Interviewer: The target is a STAS/SEC14 domain-containing protein, with this sequence: MYELEFKSHDEIEILEVVATGKLNLESAIEISSKSREKAHNLGYQLLKDLSKLELNAGILQVMEFFDPQKNEKLNIKHKYVITALFVEGSKIDYWKFWETVASNNGLVSKIFMDKEKAFKWLQNKAEEKQK

The starting binder is a nanobody: DVQLVESGGGLVQPGGSLRLSCAASGRTFESNVMGWFRQAPGKEREFVVAILPGDYTYDAVSLEGRFTISRDNAKNTVYLQINSLRPEDTAVYYCASFELNYDTTSFKEETYDYWGQGTLVTVSS

Designer: Every structure and effect on binding here is a computed prediction, plausible perhaps, but not measured.

Interviewer: What does the swap L52->P do in the binder's CDR2?

Designer: It is expected to hurt badly. L52 rests against the target's F97, and with proline the binder has no reliable placement. Proline shortens the hydrophobic reach and restricts the backbone, and either could be responsible. The starting design remains the template, the best so far, on which each variant is built.

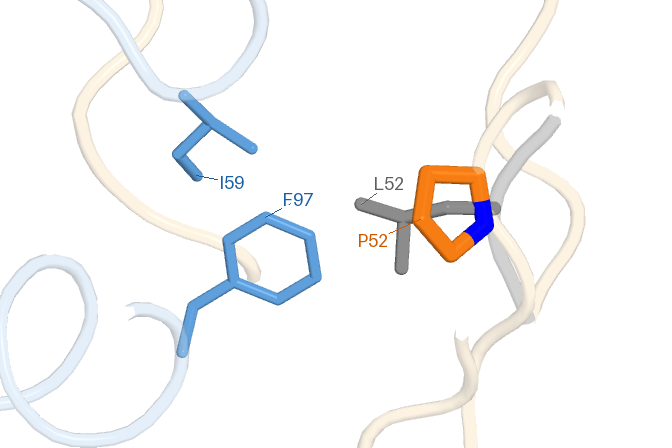
The binder's L52->P is shown with the old side chain gray, the new one orange and target residues I59 and F97 blue. Only one of the repeated predictions is pictured each time, with dashes for its possible hydrogen bonds; a bond that most other predictions lack is treated as absent in the text.

Interviewer: And F107->H, in CDR3?

Designer: That should also hurt a great deal. F107 touches the target's I59, and its backbone hydrogen-bonds to the target's D93. With histidine, the complex becomes uncertain. Histidine offers the same backbone groups, so I suspect its smaller, more polar ring suits I59 poorly.

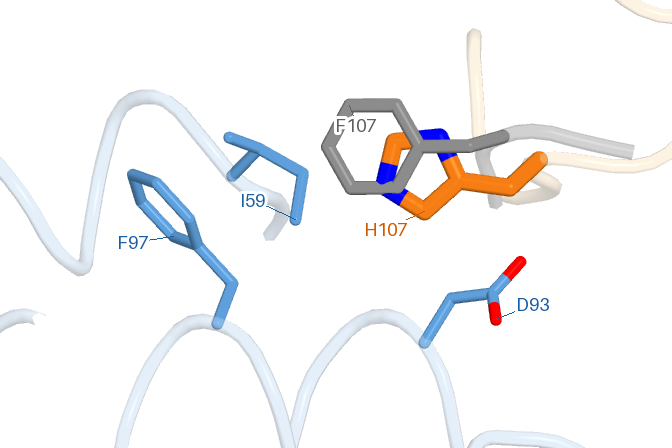
F107->H is shown near target I59, D93 and F97, with the variant laid onto the template's pose.

Interviewer: How about L100->R in the same loop?

Designer: The prediction is that it hurts severely. The leucine lies against the target's I59 and L60, while the arginine variant finds no convincing fit. A charge is probably unwelcome on that hydrophobic stretch of helix.

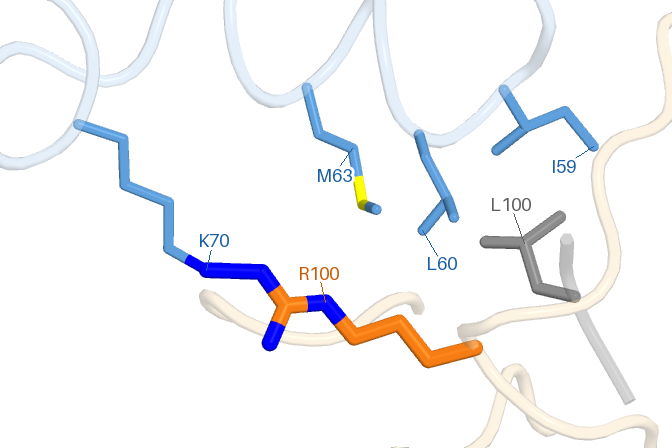
L100->R appears with target I59, L60, M63 and K70.

Interviewer: What comes of D113->S, which removes a charge from CDR3?

Designer: Essentially no change is expected. Neither residue makes lasting contact with the target, and the template keeps its aspartate.

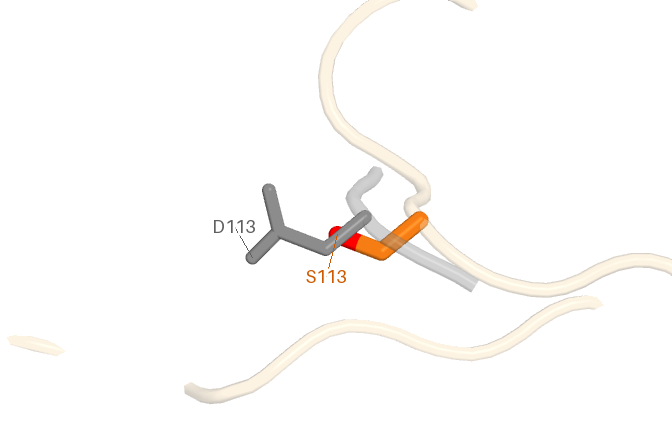
D113->S is shown with no target residue close enough to draw.

Interviewer: What about S106->M in CDR3?

Designer: It is expected to hurt greatly. The serine hydrogen-bonds to the target's D93, and with methionine the binder's position is unresolved. Losing the hydroxyl may matter, or the longer side chain may lack room.

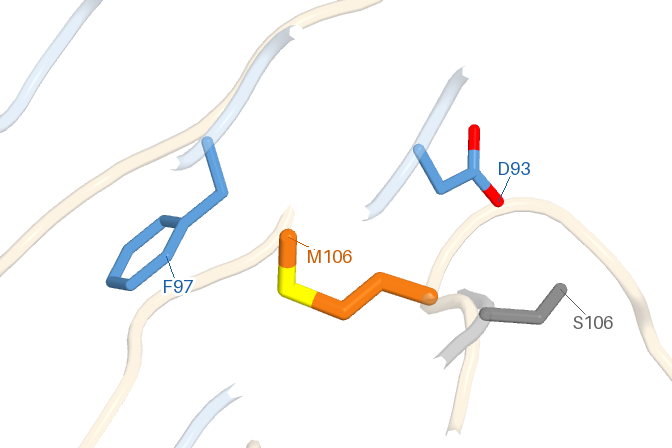
S106->M is shown beside target D93 and F97, with the variant laid onto the template's pose.

Interviewer: How does Y58->F fare in CDR2?

Designer: This swap is expected to help, and it enters the template. Tyrosine hydrogen-bonds to the target's D93 and leans against both D93 and K96. Phenylalanine gives up the bond, keeps both contacts and adds the target's F97. The ring's fit against this helix seems to be worth more than the hydroxyl.

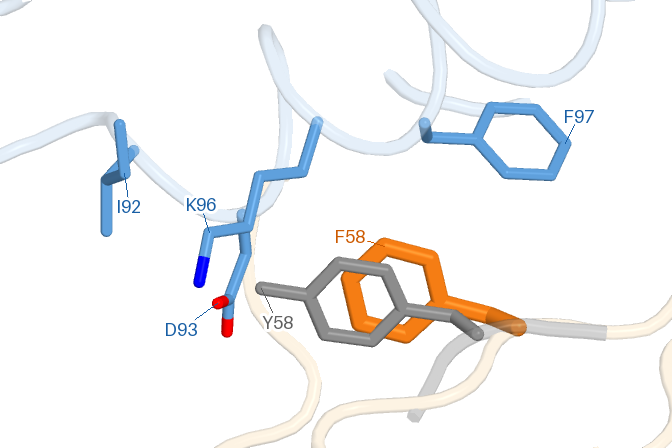
Y58->F appears with target I92, D93, K96 and F97.

Interviewer: And L100->M in CDR3?

Designer: It is predicted to hurt, so leucine stays. Methionine keeps the contacts with the target's I59 and L60 and even reaches M63, so the contacts don't explain the loss.

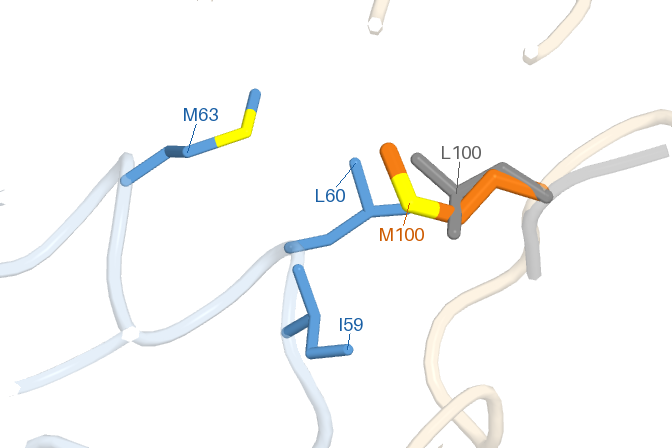
L100->M is shown with target I59, L60 and M63.

Interviewer: What does D103->Y do, further along CDR3?

Designer: It should help a great deal, and this variant becomes the template. Aspartate has no stable partner, whereas tyrosine lies against N56 and A57 in a target loop. Other contacts appear too: binder L52 with target M63, binder Y102 with target A57, and binder T105 with target Y94. A broad ring in place of a short, charged side chain may cover more surface and settle the neighbouring interface.

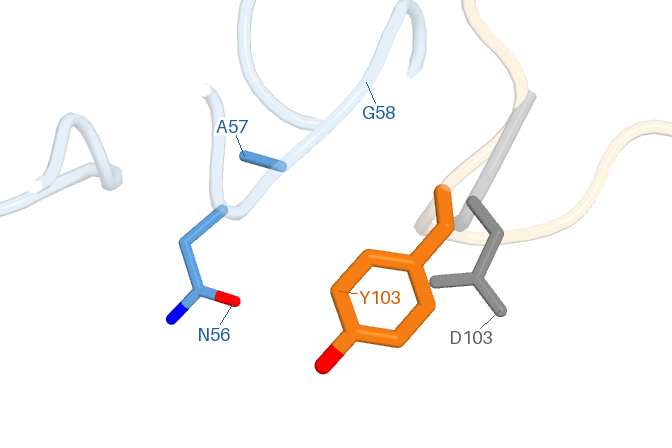
D103->Y appears with target N56, A57 and G58.

Interviewer: And next door, T104->S?

Designer: That is expected to be about neutral. Both residues make a backbone-to-backbone hydrogen bond with the target's I59, which presumably doesn't need threonine's methyl group. The template retains T104.

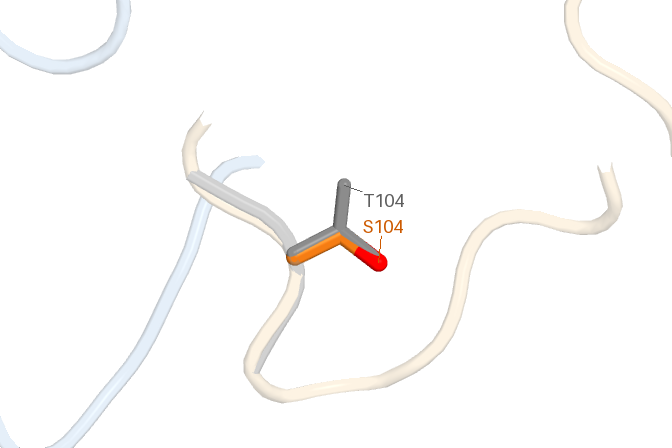
T104->S is shown without any target residue drawn.

Interviewer: What happens with F58->Y + S106->N, spanning CDR2 and CDR3?

Designer: Together they are expected to hurt badly, and neither is kept. Tyrosine regains its hydrogen bond to the target's D93 and holds the ring's other contacts. Asparagine touches D93 but lacks serine's hydrogen bond. Binder L52, Y103 and T105 also lose their contacts with target M63, A57 and Y94, respectively. Earlier variants cast suspicion on both positions, but I can't divide the blame.

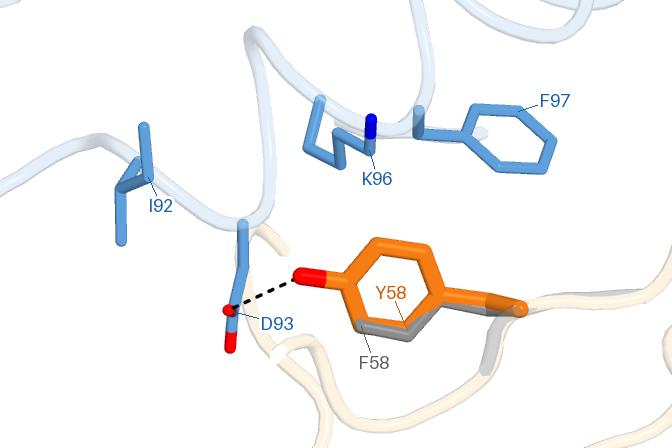
The F58->Y swap is shown with target I92, D93, K96 and F97.

Interviewer: What about S31->R, over in CDR1?

Designer: It should make little difference. Neither serine nor the much longer arginine engages the target consistently, and the template is unchanged.

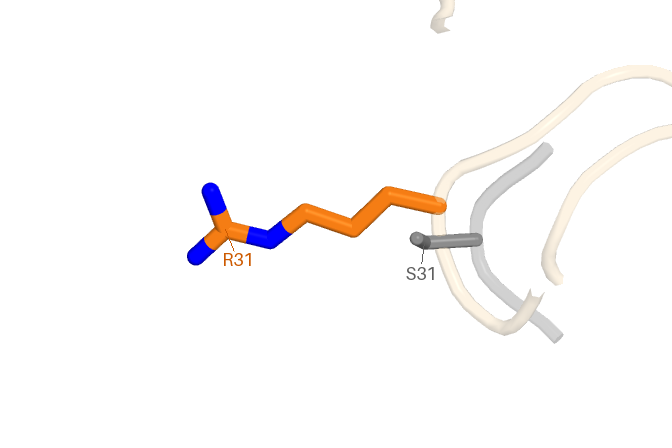
S31->R appears with no target residue near enough to draw.

Interviewer: How does F58->V compare with the template?

Designer: It is predicted to hurt sharply. Phenylalanine spans the target's D93, K96 and F97, while valine reaches only F97. Being hydrophobic is apparently not enough here without the breadth of a ring.

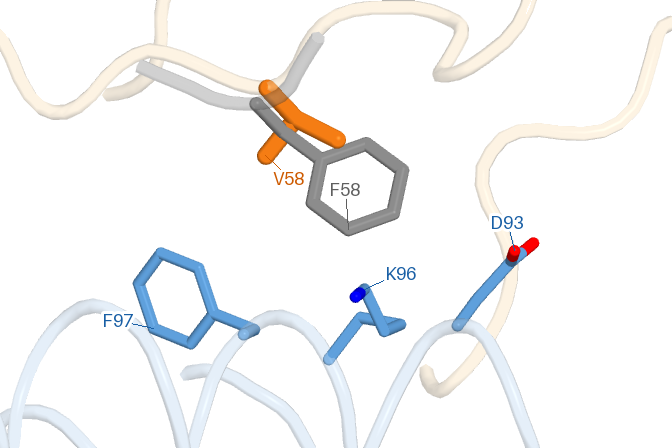
F58->V is shown with target D93, K96 and F97.

Interviewer: And Y56->V, also in CDR2?

Designer: That too is expected to hurt a lot, so both rings stay. Tyrosine covers the target's M63, F97 and V101, and valine retains only F97. The binder's F107 gains a contact with F97, but both it and the binder's F58 stop nestling against the target's D93. The large ring probably bridges a hydrophobic patch that valine cannot span.

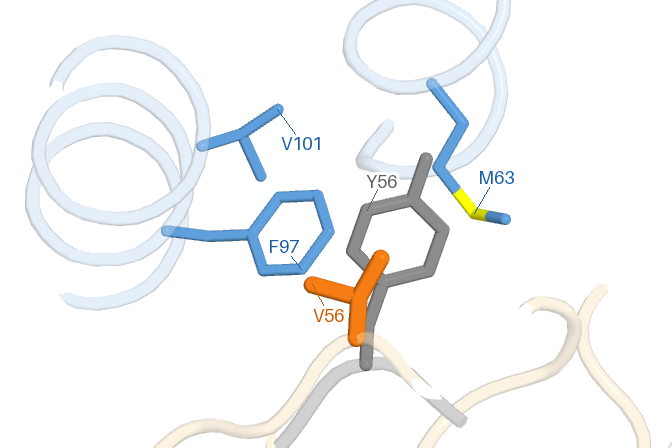
Y56->V appears with target M63, F97 and V101.

Interviewer: What about G54->R + L100->M, in CDR2 and CDR3?

Designer: The pair is expected to help, and both swaps join the template. Glycine has no regular partner, but arginine forms a salt bridge with the target's D67. Methionine touches the target's I59 and L60 just as leucine does, while the binder's S106 loses its hydrogen bond to the target's D93. The salt bridge is a plausible source of the gain, since L100->M alone is unfavorable on an earlier template, but no variant isolates G54->R.

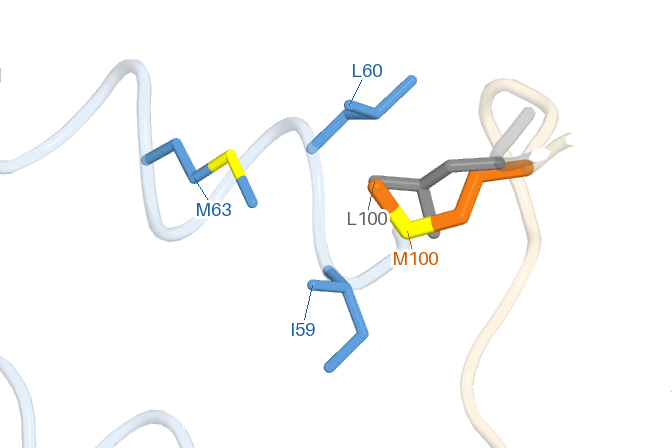
The L100->M swap is shown beside target I59, L60 and M63.

Interviewer: And L52->N + T105->S, in those same loops?

Designer: They are predicted to hurt severely, so the template stands. L52 contacts the target's M63 and F97, and T105 sits against the target's Y94, their backbones hydrogen-bonded. The variant has no dependable binding arrangement. Asparagine may be too polar for that patch, and serine may offer Y94 too little surface, but the effects can't be separated.

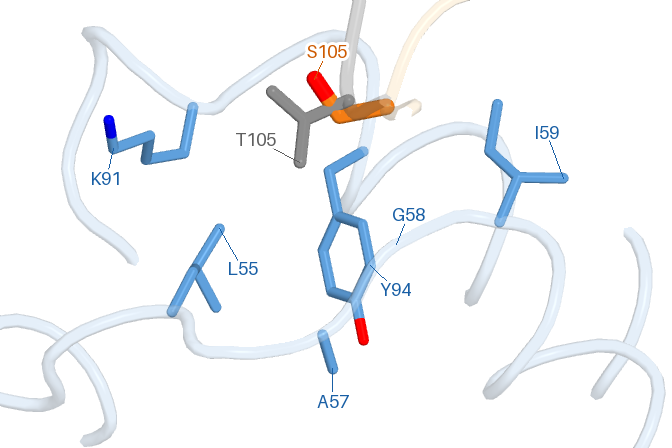
The T105->S swap appears with target L55, A57, G58, I59, K91 and Y94.

Interviewer: Which design comes out best overall?

Designer: The one carrying G54->R + Y58->F + L100->M + D103->Y. Together these swaps are expected to help greatly relative to the start, and the interface is predicted with confidence. Its sequence is: DVQLVESGGGLVQPGGSLRLSCAASGRTFESNVMGWFRQAPGKEREFVVAILPRDYTFDAVSLEGRFTISRDNAKNTVYLQINSLRPEDTAVYYCASFEMNYYTTSFKEETYDYWGQGTLVTVSS

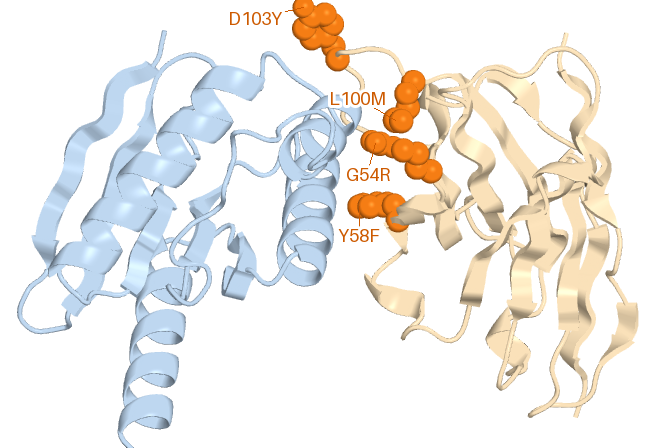
The whole final complex is shown with the target pale blue, the binder pale orange and the side chains that differ from the start as orange spheres.

Interviewer: So what does this target want from a binder?

Designer: The predictions favor hydrophobic cover for the target's helical residues I59, L60, M63, F97 and V101. In the binder's CDR2, that means leucine at 52 and aromatic rings at 56 and 58, with phenylalanine preferred to tyrosine at 58. Arginine at 54 can pair with the target's D67, though its benefit is seen only alongside another swap.

In the binder's CDR3, they favor a hydrophobic side chain at 100, phenylalanine at 107 and tyrosine at 103, which joins Y102 against the target's loop around N56 and A57. Backbone hydrogen bonds tie binder positions 102, 104, 105 and 107 to target G58, I59, Y94 and D93, respectively, so the loop's shape probably matters as well. Serine is favored at 106, perhaps for its small size, since the best design does without its hydrogen bond.

The predictions argue against proline at binder position 52, valine in place of the rings at 56 and 58, arginine at 100, bulk at 106 and histidine at 107. The swaps at 31 and 113, which make no lasting contact with the target, are expected to offer little either way.